Side-chain preferences of a nanobody against a Frankiaceae plasmid stabilization protein

An arginine on a beta strand marked the site studied here, a surface of a plasmid stabilization system protein from Frankiaceae where charged side chains lay beside exposed hydrophobic ones. The binder was a 124-residue nanobody, altered one swap at a time, and each variant was compared with the best design so far, the current lead. All structures and outcomes described here came from computation, and none was measured.

Target sequence: MARYTIRWVTYAEQQRDTLPSESRHDLEALLNRLINDPRRQGTYDKRTELWRTVFGYGLLTYSIEDRWVTITVLRATWIG

Starting nanobody: QVKLEESGGGLVQAGGSLRLSCAASERTLDDALMAWFRQAPGAEREFVAVIVLLLDRTYYADSVKGRFTISRDNAKVTVYLQMNNLKREDTAVYFCAVQEDWGKYSDESYYDYWGQGTQVTVSS

Co-folded model of the target and the binder:
């Protein structure tokens, strides 16, 4: 079982830093699941060619780069 | 591209009701947020109501809670705003908007697609 490295683009890193404190547990739990099996955690969106997954009231948008065993997070947002 | 078309606006007496409709051009909105905003003359655009389609959850501005209901048609890509017990303060242009990024639901900067608006005028 591959363990992926999570990389954050600058825009997503800024979004992560503005997430409410209540999102922290849900985001951490999601990231731990992503590193082990990123395709099981989300849904592939053919329009954007990116993966999307929910963490509580938040949404994470990511790509999977098997060649580098890397998950790139492009967006991390929270409804509230 | 999502194109939004609002309808159902008009002139109504205070205490009356109206139902606004917003039709979207694409079904790729299964996980979108669809919202209503409004803008009164001389005011900034303000949040009214939102439905989070994937979760079937709704949120409302405090000023409309208990009077307005946002809903969707199960068979269509259409969102409704039922406005009851209308007040003069509700007079505004009402805009339908969509965001796909799941940003803060009341922050208009997260909404990428907007309709042209429909006028609601509440007379005394």
């Amino acid at each position: 079982m591959a363990r992926y490295t999570i990389r954050w683009v600058t825009y997503a890193e800024q979004q992560r830093d503005t997430l409410p404190s209540e999102s922290r547990h849900d985001l951490e739990a999601l990231l731990n699941r992503l590193i082990n099996d990123p395709r099981r955690q989300g849904t592939y969106d053919k329009r954007t060619e990116l993966w999307r997954t929910v963490f509580g009231y938040g949404l994470l948008t990511y790509s999977i780069e098997d060649r580098w065993v890397t998950i790139t997070v492009l967006r991390a947002t929270w409804i509230g | 591209q999502v194109k939004l078309e609002e309808s159902g606006g008009g002139l109504v007496q205070a205490g009356g009701s109206l139902r606004l409709s917003c039709a979207a051009s694409e079904r790729t909105l299964d996980d979108a947020l669809m919202a209503w905003f409004r803008q009164a003359p001389g005011a900034e655009r303000e949040f009214v109501a939102v439905i989070v389609l994937l979760l079937d959850r709704t949120y409302y501005a405090d000023s409309v809670k208990g009077r307005f209901t946002i809903s969707r048609d199960n068979a269509k890509v259409t969102v409704y705003l039922q406005m009851n017990n209308l007040k003069r303060e509700d007079t505004a242009v009402y805009f339908c908007a969509v965001q796909e990024d799941w940003g803060k639901y009341s922050d208009e900067s997260y909404y990428d697609y907007w309709g042209q608006g429909t006028q609601v005028t509440v007379s005394s």

Residues are numbered sequentially along each chain, without an antibody numbering scheme. In the starting model, that arginine, target Arg52, formed a salt bridge with Asp31 in the binder's CDR1. From CDR2, Leu55 and Arg57 lay against target Tyr57. In CDR3, Glu100 and Asp101 paired with target Arg47 and Arg75, Trp102 rested on a hydrophobic patch, and Tyr105 made a backbone hydrogen bond with target Ile79.

Arg57Pro, in CDR2, ranked better than the starting design. The arginine had packed and hydrogen-bonded against target Tyr57, whereas proline rested on target Val54 in a shifted pose. Binder Leu54 gained contact with target Arg52 and Thr53, although Asp101 lost its salt bridge to target Arg75. Proline may have stiffened the loop in a useful shape, and this variant became the current lead.

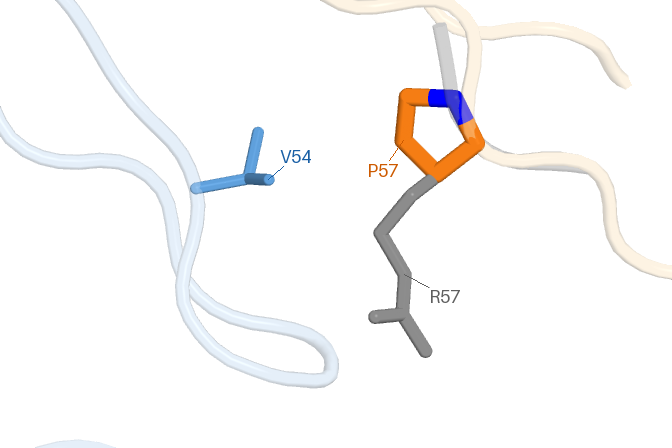
Arg57Pro near target Val54, with the old binder laid onto the new pose, the old side chain in gray, the new one in orange and target residues in blue. Only one of the repeated predictions is pictured each time, with dashes for its possible hydrogen bonds; the description keeps to bonds found in a majority of the models.

Leu55Val, also in CDR2, weakened predicted binding. Leucine had by now settled on target Thr53, while valine touched Arg52 and Val54 instead, and the neighboring binder Leu54 lost its hold on target Thr53 and Val54. The shorter side chain perhaps covered the strand less well.

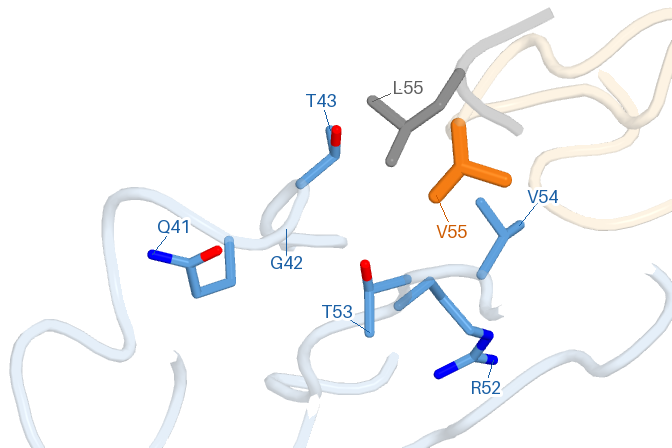
Leu55Val beside target Arg52, Thr53 and Val54.

Asp31Val, in CDR1, ranked far worse. Aspartate had packed against target Arg52 and formed a salt bridge with it; with valine, the complex could not be modelled confidently. Removing the arginine's charge partner was the likely cause.

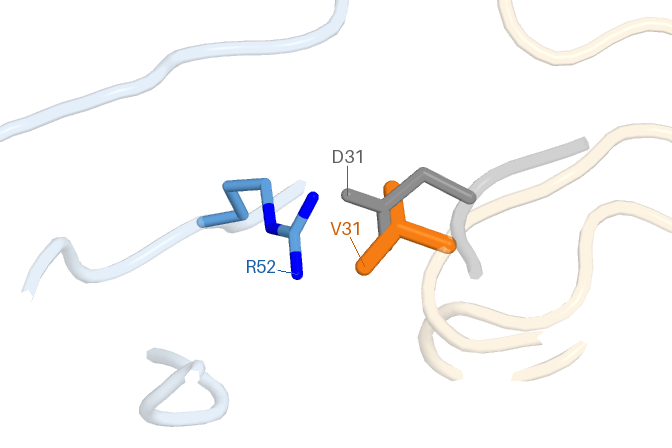
Asp31Val beside target Arg52.

Leu55Glu was expected to hurt badly. The leucine contact with target Thr53 gave way to an uncertain pose. Despite the nearby target Arg52, a carboxylate seemed a poor substitute for nonpolar packing, possibly because it is costly to strip of water.

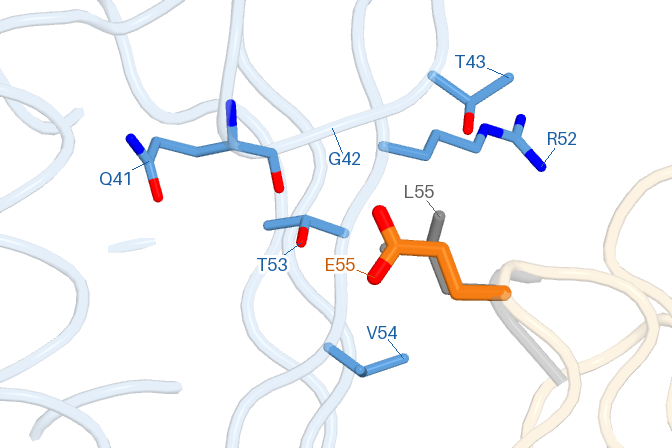
Leu55Glu near target Arg52, Thr53 and Val54.

With Val52Ile, in CDR2, predicted affinity decreased. Valine had only grazed target Leu59 and Ile79, and the isoleucine variant yielded no reliable pose. Such faint contacts did not explain why an extra methyl group mattered.

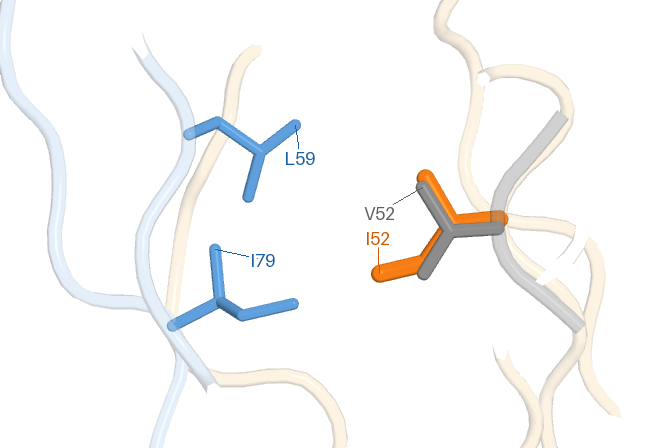
Val52Ile near target Leu59 and Ile79.

Leu54Tyr was expected to be a much weaker binder. This CDR2 leucine had lain across target Arg52, Thr53 and Val54, and with tyrosine the nanobody could not be placed with confidence. A broad, rigid ring may have fitted the strand less readily than an aliphatic chain.

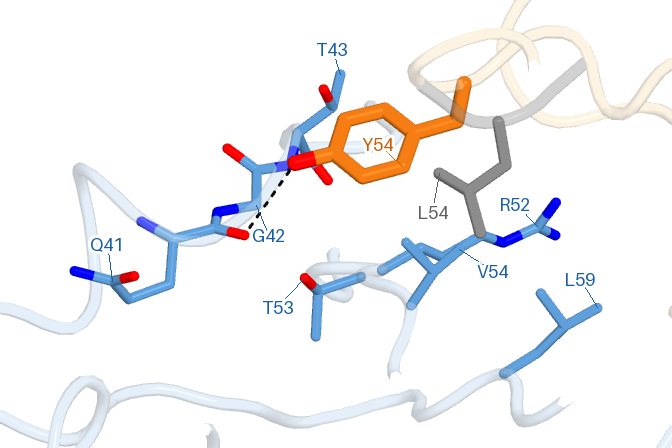
Leu54Tyr beside target Arg52, Thr53 and Val54.

Asp30Pro, in CDR1, ranked worse. Aspartate had brushed target Arg47 and Arg52, and proline brushed only Arg52. So little contact changed that the reason remained unclear, though proline may have constrained this loop unfavorably.

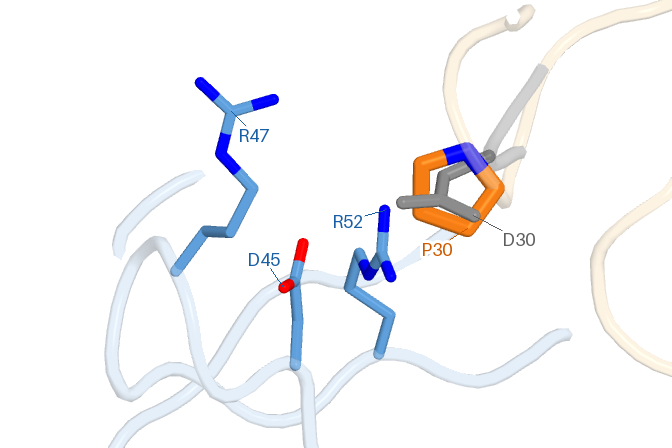
Asp30Pro near target Asp45, Arg47 and Arg52.

Predicted binding was far weaker for Leu55Asn. No dependable pose emerged once the leucine on target Thr53 was replaced. Asparagine is similar in size but polar, so its agreement with glutamate suggested that the position needed a hydrophobic side chain.

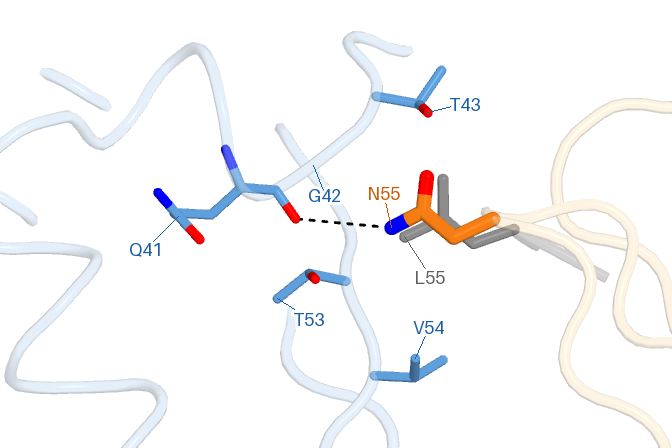
Leu55Asn near target Thr53 and Val54.

Tyr105Met, in CDR3, was expected to help. Tyrosine had packed on target Tyr57 and Gly80; methionine packed on Tyr57 and Ile79 and kept the backbone hydrogen bond to Ile79. Elsewhere, binder Val52 met target Leu59, binder Tyr59 met Ile79, and Asp101 recovered its salt bridge to target Arg75. The flexible nonpolar chain probably let the loops settle more closely, and the swap joined Pro57 in the current lead.

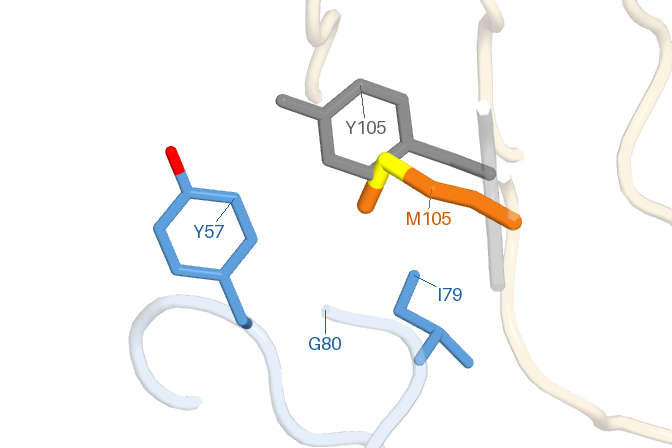
Tyr105Met beside target Tyr57, Ile79 and Gly80.

Leu55Gly sharply decreased predicted affinity. Leucine had covered target Thr53 and Val54, but glycine made no lasting contact, and the salt bridge from Asp101 to target Arg75 disappeared. Losing the side chain apparently both uncovered the strand and loosened the wider interface.

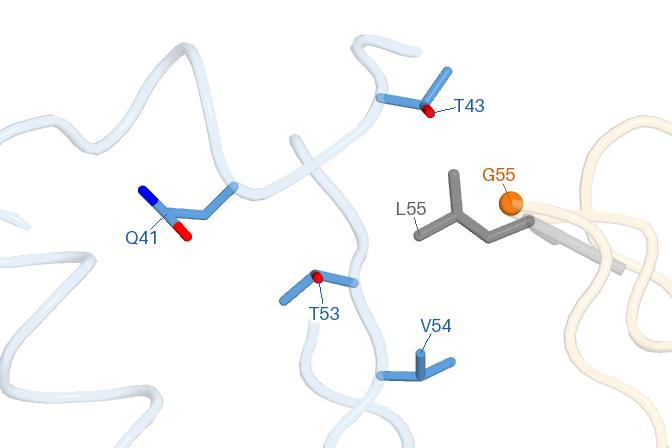
Leu55Gly near target Thr53 and Val54.

Pro57Met ranked far below the current lead. Both residues packed on target Val54, but with methionine, binder Leu54 slid from target Thr53 and Val54 toward Asp45. Since arginine had also ranked below proline, the ring's compactness or its restraint on the backbone probably mattered more than merely touching Val54.

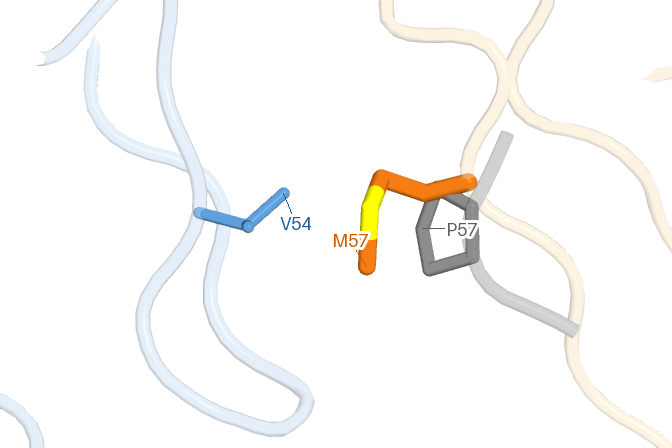
Pro57Met beside target Val54.

Tyr59Val, in the CDR2 region, made predicted binding much weaker. Tyrosine had hydrogen-bonded to the backbone of target Gly56 while packing on Tyr57 and Ile79. The valine variant had no trustworthy pose, plausibly because valine offered neither the reach nor the hydroxyl group.

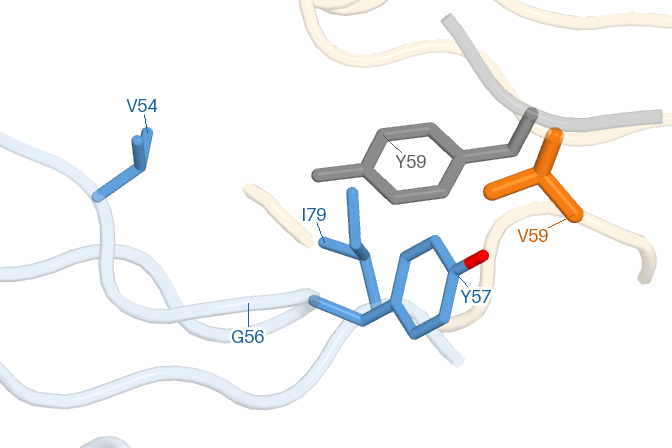
Tyr59Val near target Gly56, Tyr57 and Ile79.

Leu55Ile was expected to be a far stronger binder. Leucine had touched target Thr53 and Val54, and isoleucine extended this packing to Arg52. Binder Leu54 traded target Thr53 for Asp45, Asp30 formed a salt bridge with target Arg47, and Asp31 gained one with target Arg75 while escaping the like charge of Asp45. Isoleucine branches next to the backbone, as valine does, but keeps the bulk of leucine, a combination that seemed to suit this strand. The swap was carried into the current lead.

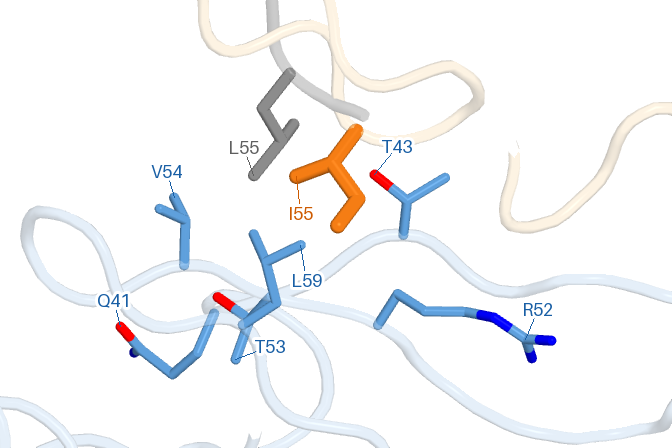
Leu55Ile beside target Arg52, Thr53 and Val54.

Leu54His decreased predicted affinity. Leucine had been packing on target Thr43, Asp45 and Arg52, whereas histidine only skimmed Thr43. Together with the tyrosine result, this suggested that an aliphatic chain fitted here better than a ring bearing polar groups.

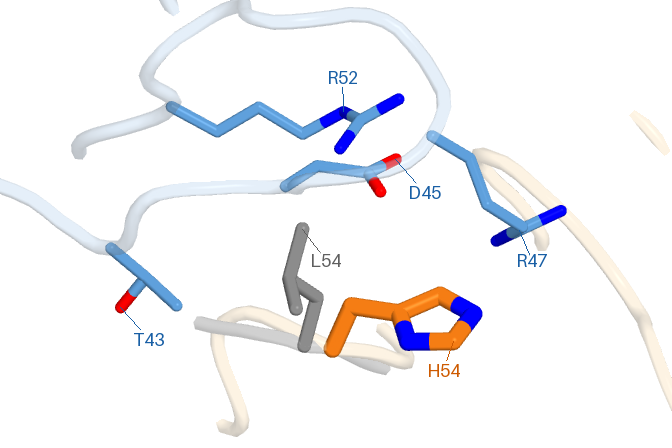
Leu54His near target Thr43, Asp45 and Arg52.

Asp31Tyr was expected to hurt greatly. Aspartate had bridged target Arg52 and Arg75; tyrosine simply packed on Asp45 and Arg52, and binder Leu54 lost its contacts with target Thr43, Asp45 and Arg52. As with valine, a neutral side chain apparently could not replace the charge, and the ring may also have displaced Leu54.

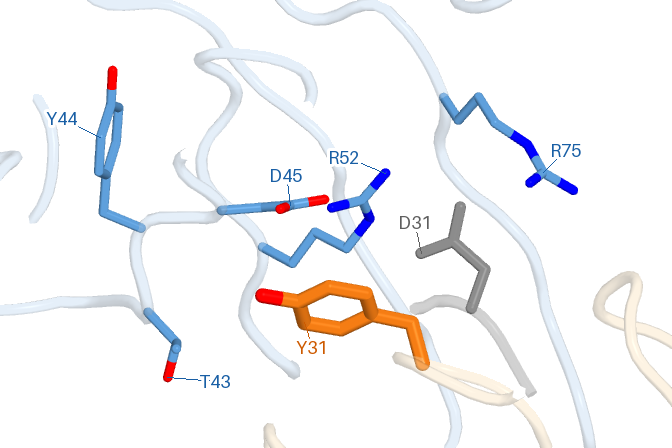
Asp31Tyr among target Asp45, Arg52 and Arg75.

Tyr59Arg ranked much worse. Without the tyrosine against target Gly56, Tyr57 and Ile79, the pose was again uncertain. Arginine is long and can donate hydrogen bonds, so the aromatic ring, which valine also lacked, was probably important on this largely nonpolar surface.

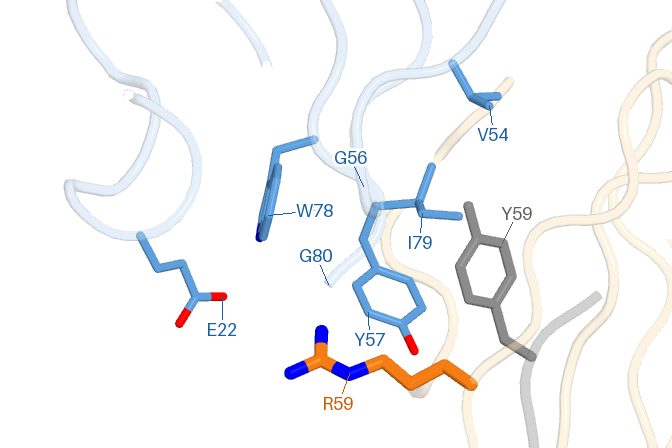
Tyr59Arg near target Gly56, Tyr57 and Ile79.

For Ile55Met, predicted binding was far weaker. Isoleucine had spanned target Arg52, Thr53 and Val54, but methionine reached only Thr53, and the salt bridges from Asp30 to target Arg47 and from Asp31 to target Arg75 were lost. Hydrophobicity alone thus seemed insufficient, with the unbranched chain holding the loop less precisely.

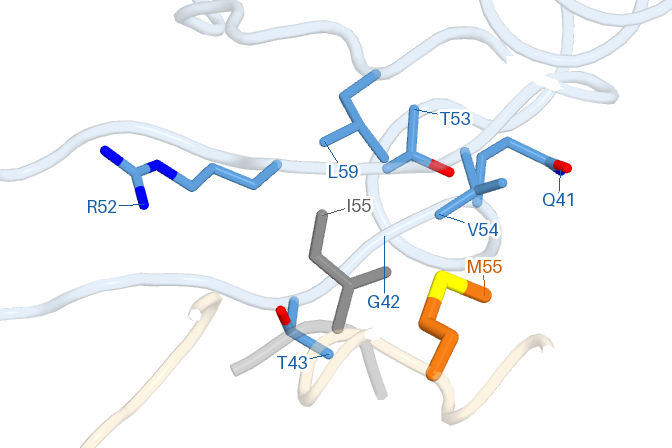
Ile55Met beside target Arg52, Thr53 and Val54.

Asp30Ile increased predicted affinity. Aspartate had formed a salt bridge with target Arg47 but also sat close to the like-charged Asp45. Isoleucine packed on Arg47 instead, and binder Met105 regained contact with target Ile79. Relief of repulsion together with new packing may have outweighed the lost salt bridge; proline, which had also removed the charge in an earlier lead, had offered no such packing. The swap was kept.

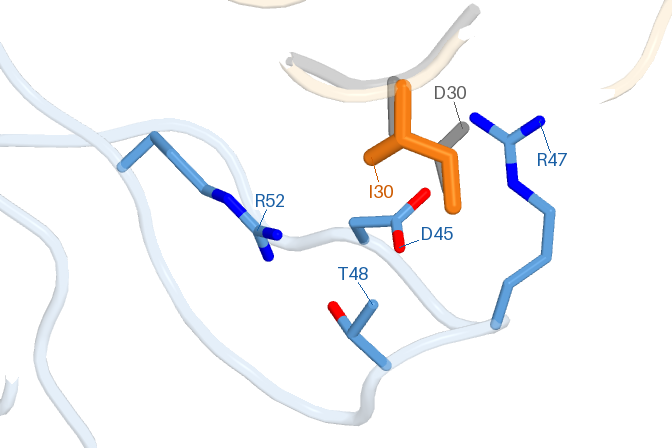
Asp30Ile near target Asp45 and Arg47.

The best design overall was therefore Asp30Ile/Leu55Ile/Arg57Pro/Tyr105Met. It ranked far better than the starting nanobody, and its interface was predicted with confidence.

Final nanobody: QVKLEESGGGLVQAGGSLRLSCAASERTLIDALMAWFRQAPGAEREFVAVIVLLIDPTYYADSVKGRFTISRDNAKVTVYLQMNNLKREDTAVYFCAVQEDWGKMSDESYYDYWGQGTQVTVSS

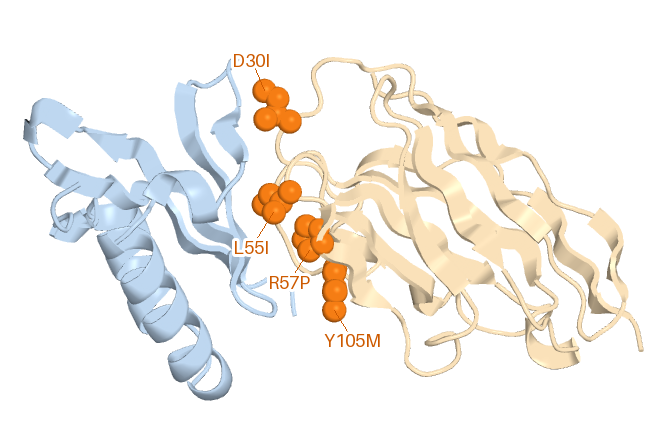
The whole final complex, with the target in pale blue, the binder in pale orange and the side chains that differ from the start as orange spheres.

At the charged part of the site, the predictions favored an aspartate at binder position 31, placed between target Arg52 and Arg75, and an isoleucine at position 30, where it could lie on target Arg47 without bringing a negative charge near Asp45. Along the target strand from Arg52 to Val54, they favored closely fitted aliphatic residues in CDR2: leucine at 54, isoleucine at 55 and proline at 57, with valine retained at 52. Around target Tyr57 and Ile79, they favored tyrosine at binder position 59, hydrogen-bonded to the backbone of target Gly56, and methionine at 105. Binder Asp101 paired with target Arg75, and Trp102 packed on target Arg52, Leu59, Leu60, Arg75 and Thr77, but neither was varied, so their importance remained untested.

The modelled penalties argued against proline at binder position 30, neutral residues at 31, extra bulk at 52, aromatic rings at 54, polar, small or unbranched residues at 55, long flexible chains at 57, and loss of the tyrosine at 59. Overall, the predictions favored a well-placed negative charge between the target's arginines, flanked by hydrophobic side chains whose shape mattered as much as their polarity.